# Editing a minibinder against deoxycytidylate deaminase

The target was a gammaproteobacterial deoxycytidylate deaminase, the enzyme that converts dCMP to dUMP. The site combined helices near its N-terminus and further along the chain with largely hydrophobic strands, and had charged residues at its margins.

Target sequence: MIDPHKEKYHGLYWDMAFAAANQSAATRHKVGAIVVTPTGMISVGWNGMPVGMANECESDEVTEYNAIMDVTLTRKKTNPEVIHAERNAIDKMTRQGVPTIGSILFVTLSPCFECCKAIHGLGLKAIYYAEEHDCKAGWPLLKAAGVPLVAR

The starting binder had 66 residues, forming two helices joined by a loop.

Starting sequence: PTLEELKQRYRELKKFLLFLMWLDRFLSEDNDGDPEINAILKQVMQMMQITLLAMLEVDEQIEEAQ

The predicted pose of the binder on its target:
Amino acid sequence: MIDPHKEKYHGLYWDMAFAAANQSAATRHKVGAIVVTPTGMISVGWNGMPVGMANECESDEVTEYNAIMDVTLTRKKTNPEVIHAERNAIDKMTRQGVPTIGSILFVTLSPCFECCKAIHGLGLKAIYYAEEHDCKAGWPLLKAAGVPLVAR
Amino acid sequence: PTLEELKQRYRELKKFLLFLMWLDRFLSEDNDGDPEINAILKQVMQMMQITLLAMLEVDEQIEEAQ
């Protein structure tokens, strides 16, 4: 039986986290996050678009090309939203009924205070980060919850 | 299977996984809870799991062949 949490697989998860960050439309720090469950389910997150997009975008379509598979897809644009990469990934798990307990999180920028408040009680096995956020106010919350915060 | 065939399989699976990540983002952006989109996203998440586990299995086979 494959254990998706083996350290030898972390390189792949970092590649995925950075790939997710590169897909972010954020204007400042592009952040990507990958959550891997004990059974190998993956949730992908990125920080959201800036707030204040024009109203005409709400009724329009979004068309995007993917070079990996050479496909172009179109979808209806519904609602702009600005969220952090960690929250984006976790919210998708909640929406799909996927438990967070025992999962590992890979995030390209360490969690801010608000994200630490949101995730400290979710039963994560560990959080791996690539770059330190300037604000570390939430790190004691993760320590108190027994969630290791591990540098890349 | 040869070592080179295993490595090629791993590369193909990784490309597909990266595509699924892109598809997940593309469909998730601006999604306001559309049941049809959420059903597709559930399938995409399942496909990512299957693809990841296949990749890890191939990685173990590559290690054994070396």

All structures and binding outcomes described here were computed, and none was measured. Each mutant was made from the running best and compared with it. Edits always refer to binder residues.

## 1. Asn38→Gln

Asn38→Gln was predicted to improve binding. On the binder's second helix, the asparagine had made a backbone hydrogen bond to target Gln96. Glutamine kept it and added a side-chain hydrogen bond to the same residue, probably thanks to its longer reach. Binder Phe19 and Trp22 lost some contacts, but the mutant became the running best.

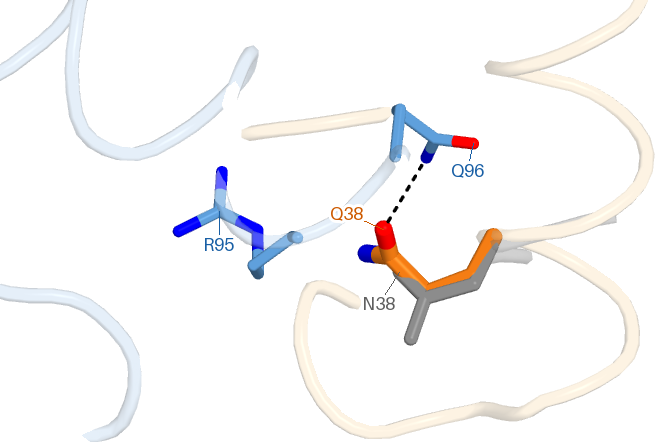
Asn38→Gln beside target Arg95 and Gln96, with the old side chain gray, the new one orange and target residues blue. Only one of the repeated predictions is pictured each time, with dashes for its possible hydrogen bonds; the text counts only contacts that most of the models share.

## 2. Gln49→His

With Gln49→His, predicted binding was weaker. Both side chains, midway along the second helix, hydrogen-bonded to the backbone of target Thr39 and lay against target Gly40 and Met41. The contacts therefore did not explain the loss, and glutamine stayed.

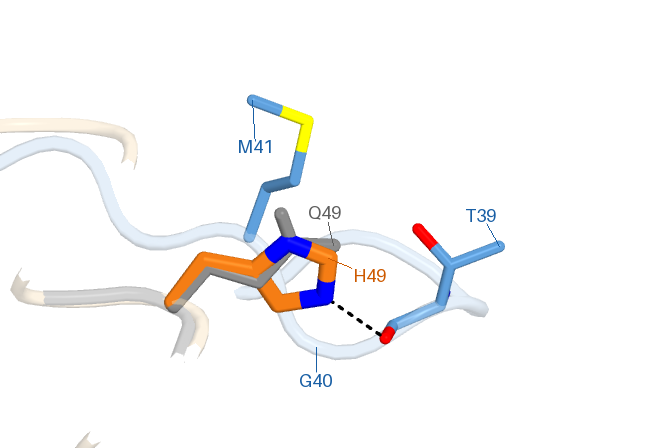
Gln49→His with target Thr39, Gly40 and Met41.

## 3. Asp24→Tyr

The Asp24→Tyr mutant was expected to be a much weaker binder. The first-helix aspartate had formed a salt bridge with target Lys92, whereas tyrosine merely rested against that lysine. Binder Met21 also lost touch with target Ala20. A neutral ring was apparently a poor substitute for the charge pair, and aspartate was retained.

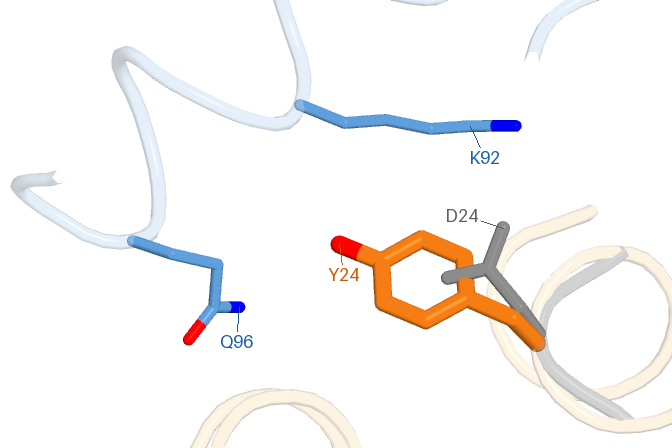
Asp24→Tyr near target Lys92 and Gln96.

## 4. Leu17→Phe/Met21→Phe/Glu60→Tyr

Leu17→Phe/Met21→Phe/Glu60→Tyr left predicted binding about the same. On the first helix, Phe17 kept target Met16 and added Leu12 and Ile42, while Phe21 exchanged target Ala20 for Ile34. On the second, Tyr60 gave up the glutamate's salt bridges to target Lys6 and Lys8 and its hydrogen bond to Tyr9. Extra hydrophobic contact may have offset the polar losses. None of the edits was kept.

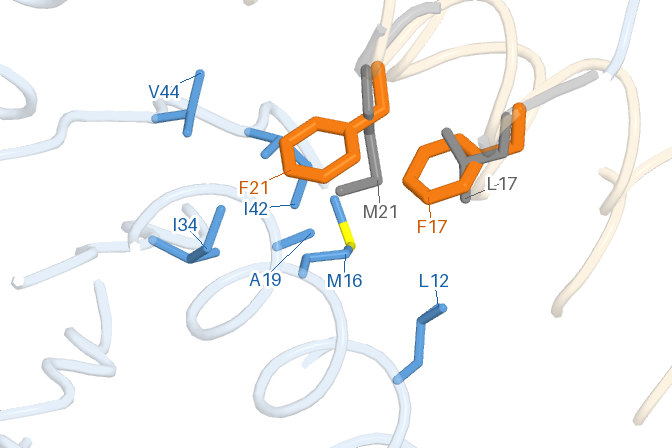
Leu17→Phe/Met21→Phe among target Leu12, Met16, Ile34, Ile42 and Val44.

## 5. Met21→Ile/Glu63→Arg

Met21→Ile/Glu63→Arg was predicted to impair binding severely. The shorter, branched isoleucine still met target Met16 and Val44 but no longer reached Ala20. Near the binder's C-terminus, Arg63 replaced a salt bridge to target Lys8 with a hydrogen bond to its backbone, bringing like charges together. Either edit could have been responsible, and both were dropped.

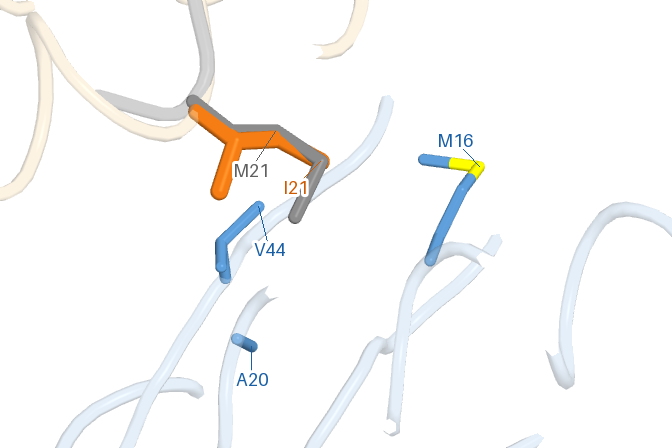
Met21→Ile with target Met16, Ala20 and Val44.

## 6. Met55→Tyr/Glu60→Tyr

For Met55→Tyr/Glu60→Tyr, predicted binding was much weaker. Binder Tyr55 sat against target Leu12, as methionine had. Binder Tyr60 again lost the links to target Lys6, Lys8 and Tyr9, and only grazed Ile2. Because mutant 4 had absorbed that same edit, the loss may have gone uncompensated here, or the ring at position 55 may have fitted poorly. The running best stood.

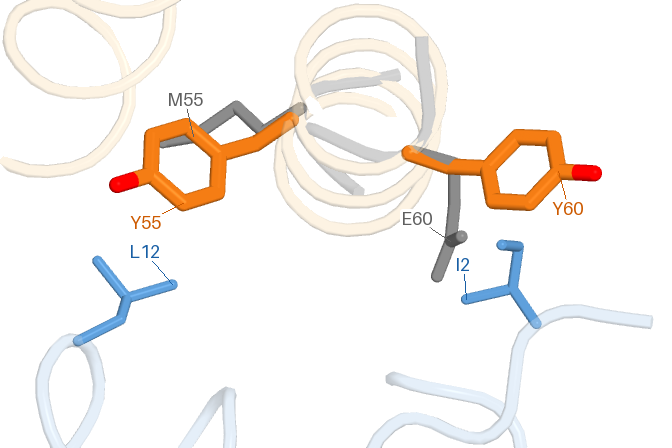
Met55→Tyr/Glu60→Tyr near target Ile2 and Leu12.

## 7. Lys7→Glu/Gln38→Asp/Glu60→Arg

The Lys7→Glu/Gln38→Asp/Glu60→Arg mutant was expected to be a weaker binder. Position 7 had no stable contact in either form. Binder Asp38 traded the side-chain hydrogen bond to target Gln96 for a salt bridge with Arg95. Binder Arg60 reversed the charge that had paired with target Lys6 and Lys8 and lost the bond to Tyr9, a plausible but unisolated cause. The edits were discarded.

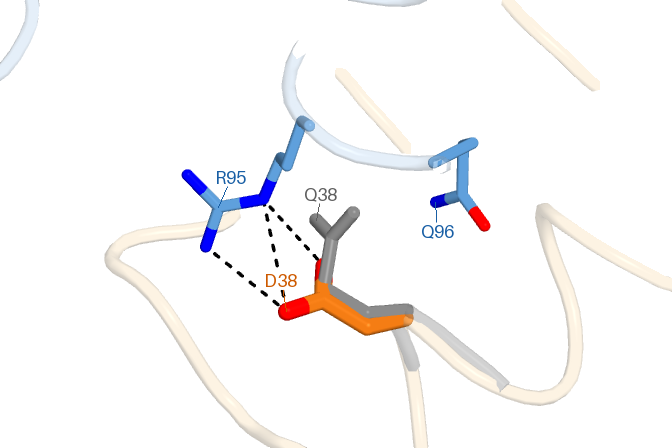
Gln38→Asp beside target Arg95 and Gln96.

## 8. Leu56→Met

Leu56→Met made predicted binding much weaker. Like leucine, methionine reached from the second helix to target Ile2, Pro4 and Tyr9. One turn away, however, binder Glu60 lost its salt bridges and its hydrogen bond to target Tyr9. This seemingly conservative edit may thus have acted by unsettling a neighbour. Leucine stayed.

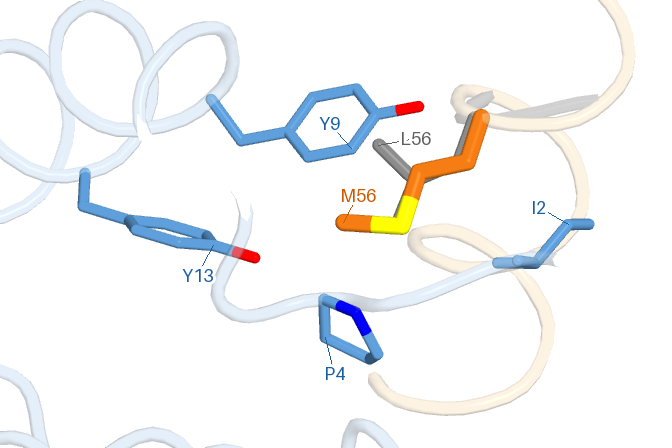
Leu56→Met among target Ile2, Pro4, Tyr9 and Tyr13.

## 9. Leu18→Phe/Glu60→Asp

Leu18→Phe/Glu60→Asp was predicted to improve binding. The first-helix leucine had only brushed target Ala19, whereas phenylalanine spread across target Asp15, Met16 and Ala19. Binder Asp60 lost target Lys6 but preserved the salt bridge to Lys8 and the hydrogen bond to Tyr9. Fuller coverage of the target helix seemed the likelier benefit, though the edits were not tested apart. Both entered the running best.

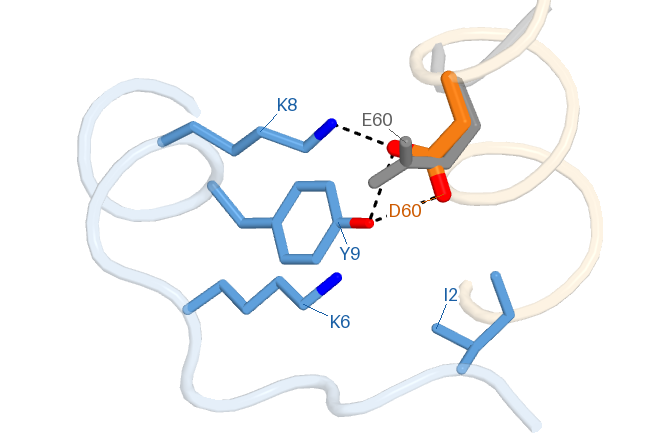
Glu60→Asp with target Ile2, Lys6, Lys8 and Tyr9.

## 10. Asn31→Asp/Leu52→Asn

With Asn31→Asp/Leu52→Asn, predicted binding was weaker. In the binder's loop, Asp31 gained a salt bridge to target Arg95 and a backbone hydrogen bond to Thr78. On the second helix, Asn52 kept target Ile42 and hydrogen-bonded to the Gly40 backbone, but lost the leucine's contact with target Tyr13. The new polar bonds may not have repaid the cost of shedding water. This mutant was set aside.

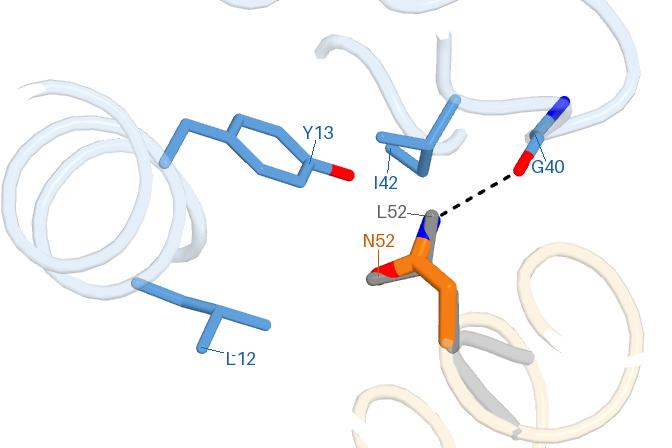
Leu52→Asn among target Leu12, Tyr13, Gly40 and Ile42.

## 11. Arg25→Pro/Gly33→Lys/Leu56→Lys

Arg25→Pro/Gly33→Lys/Leu56→Lys was predicted to impair binding greatly. Binder Pro25 kept target Trp46 but lost the hydrogen bond to Gln23 and, lacking an amide hydrogen, may have strained the first helix. Lys33 in the binder's loop found no lasting partner. Binder Lys56 hydrogen-bonded to target Tyr13 but put a charge beside nonpolar Ile2 and Pro4. These effects could not be separated, and nothing was carried forward.

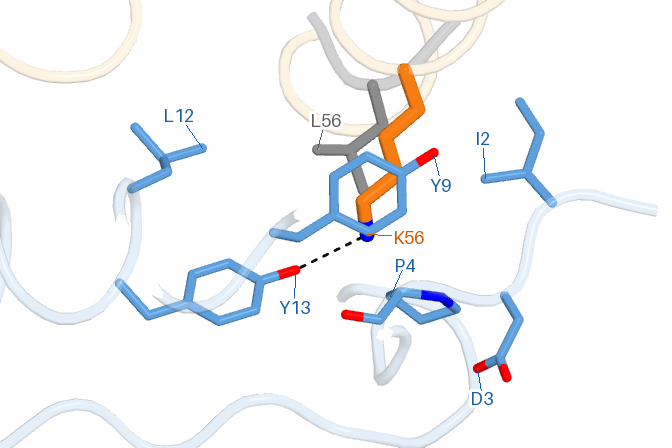
Leu56→Lys with target Ile2, Pro4, Tyr9 and Tyr13.

## 12. Met21→Asn/Asp32→Met/Leu52→Met

The Met21→Asn/Asp32→Met/Leu52→Met mutant was expected to be a far weaker binder. Binder Asn21 lost target Met16, leaving a polar group against Val44. In the loop, Met32 gave up a salt bridge to target Arg95 and contact with Val51. Binder Met52 kept the leucine's partners, so suspicion fell mainly on the other edits. The running best was unchanged.

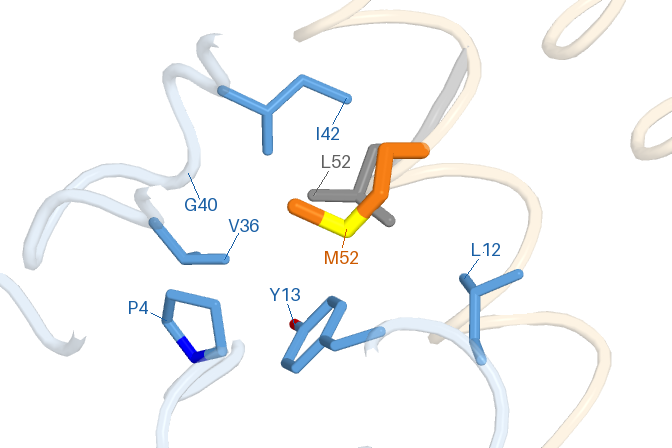
Leu52→Met among target Tyr13, Val36, Gly40 and Ile42.

## 13. Asp30→Asn/Leu52→Asn/Leu56→Asn

For Asp30→Asn/Leu52→Asn/Leu56→Asn, predicted binding was stronger. Loop position 30 had no persistent contact before or after. Binder Asn52 hydrogen-bonded to both target Tyr13 and the Gly40 backbone while staying against Ile42. Binder Asn56 kept target Ile2 and Tyr9 but released Pro4.

In mutant 10, the same Asn52 had not engaged target Tyr13. Replacing the neighbouring Leu56 may have let its amide satisfy both partners, although the differing loop edits clouded that comparison. This mutant became the running best.

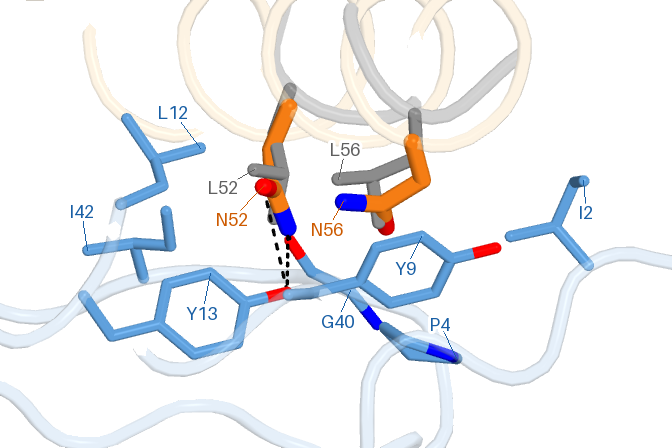
Leu52→Asn/Leu56→Asn with target Ile2, Tyr9, Tyr13, Gly40 and Ile42.

## 14. Met21→Phe/Leu53→Ser

Met21→Phe/Leu53→Ser was predicted to impair binding. Phenylalanine gained target Ala19, Gln23 and Trp46 but left Met16, while the small serine on the second helix scarcely reached target Ile2, where leucine had rested. Since Phe21 had also appeared in the neutral mutant 4, the ring could not be blamed outright. Neither edit was kept.

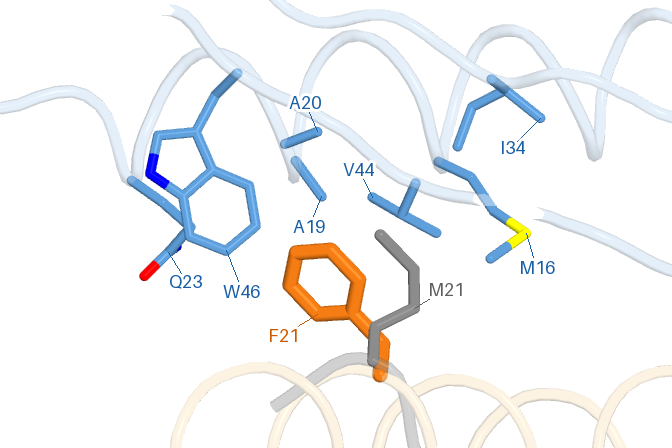
Met21→Phe among target Met16, Ala19, Ala20, Gln23, Val44 and Trp46.

## 15. Asn56→Tyr

After Asn56→Tyr, predicted binding was much weaker. The ring added contact with target Pro4 and Tyr13, hydrogen-bonding to the latter. Meanwhile, binder Asn52 lost both its contact with target Tyr13 and its bond to Gly40. The bulky tyrosine probably made its gains at that neighbour's expense, and asparagine was retained.

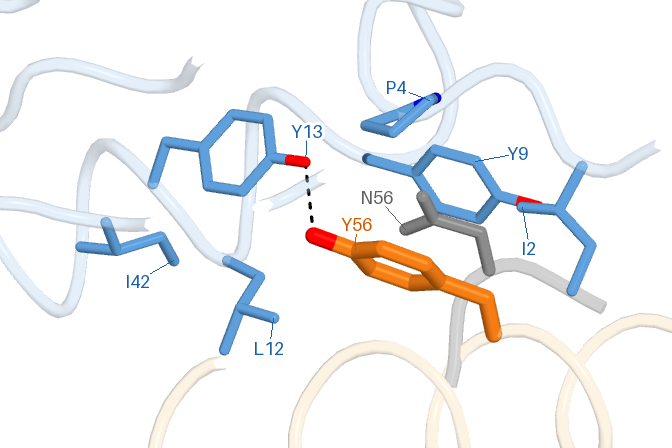
Asn56→Tyr beside target Ile2, Pro4, Tyr9 and Tyr13.

## 16. Lys14→Leu/Asn56→Val

The Lys14→Leu/Asn56→Val mutant was expected to be a weaker binder. The first-helix lysine had lain along target Leu12 and formed a salt bridge with Asp15, whereas leucine only skimmed Leu12. Valine touched target Ile2 and Tyr9 just as asparagine had, making the lost charge pair the more evident explanation. Both edits were dropped.

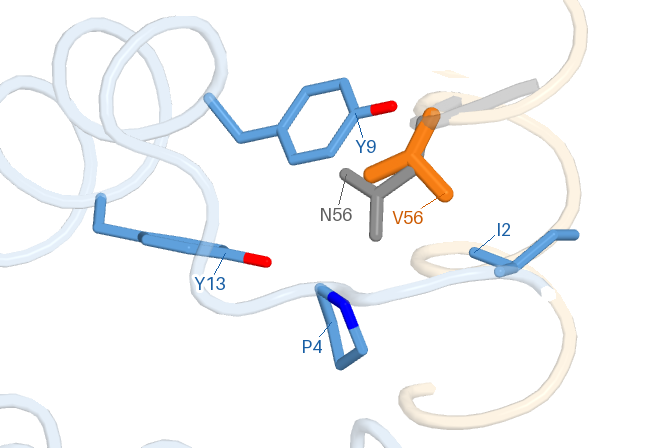
Asn56→Val with target Ile2, Pro4, Tyr9 and Tyr13.

## 17. Asp59→Met

Asp59→Met left predicted binding essentially unchanged. Both side chains, late in the second helix, leaned on target Tyr9, suggesting that this contact did not need a charge. Binder Asn56 gained a hydrogen bond to target Tyr13 without evident benefit, and aspartate stayed.

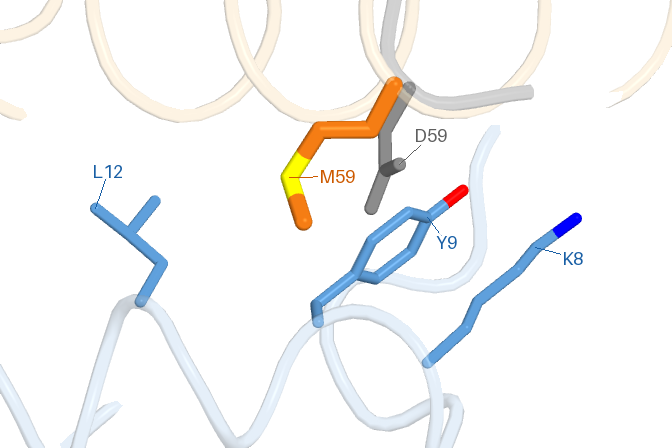
Asp59→Met near target Lys8, Tyr9 and Leu12.

## The final design and what the predictions favor

Mutant 13 was the overall best, carrying Leu18→Phe/Asp30→Asn/Asn38→Gln/Leu52→Asn/Leu56→Asn/Glu60→Asp. Its predicted binding was much stronger than that of the starting design, and its interface was modelled with confidence.

Final sequence: PTLEELKQRYRELKKFLFFLMWLDRFLSENNDGDPEIQAILKQVMQMMQITNLAMNEVDDQIEEAQ

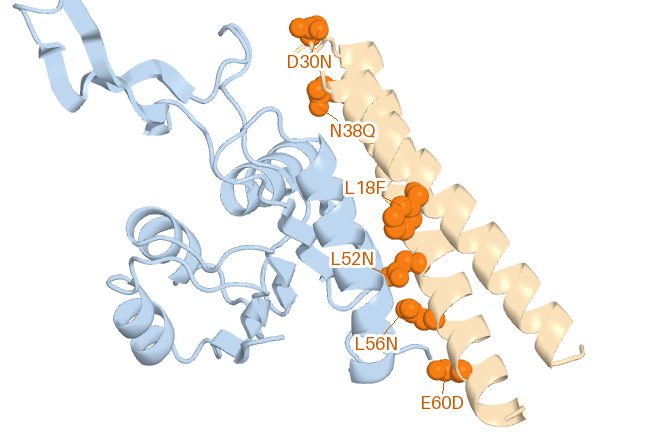
The final complex, with the target pale blue, the binder pale orange and side chains that differ from the start as orange spheres.

On the binder's first helix, the predictions favored a hydrophobic centre of Leu17, Phe18 and Met21 around target Met16. Polar partners flanked it: binder Lys14 with target Asp15, binder Asp24 with target Lys92, and binder Arg25 with target Gln23.

On the second helix, they favored glutamines at positions 38 and 49, hydrogen-bonding to target Gln96 and Thr39 respectively. They also favored asparagine at 52, bridging target Tyr13 and Gly40, when accompanied by asparagine at 56, and acids at 60 and 63 facing target Lys8. Position 59 accepted either aspartate or methionine.

Single edits gave the clearest predicted warnings: avoid tyrosine at 24, histidine at 49, and methionine or tyrosine at 56. Combined edits argued less firmly against shortening Met21, placing proline in the first helix, or removing the charge pairs. Added contact was no guarantee of stronger predicted binding, especially when a neighbour lost its hydrogen bond.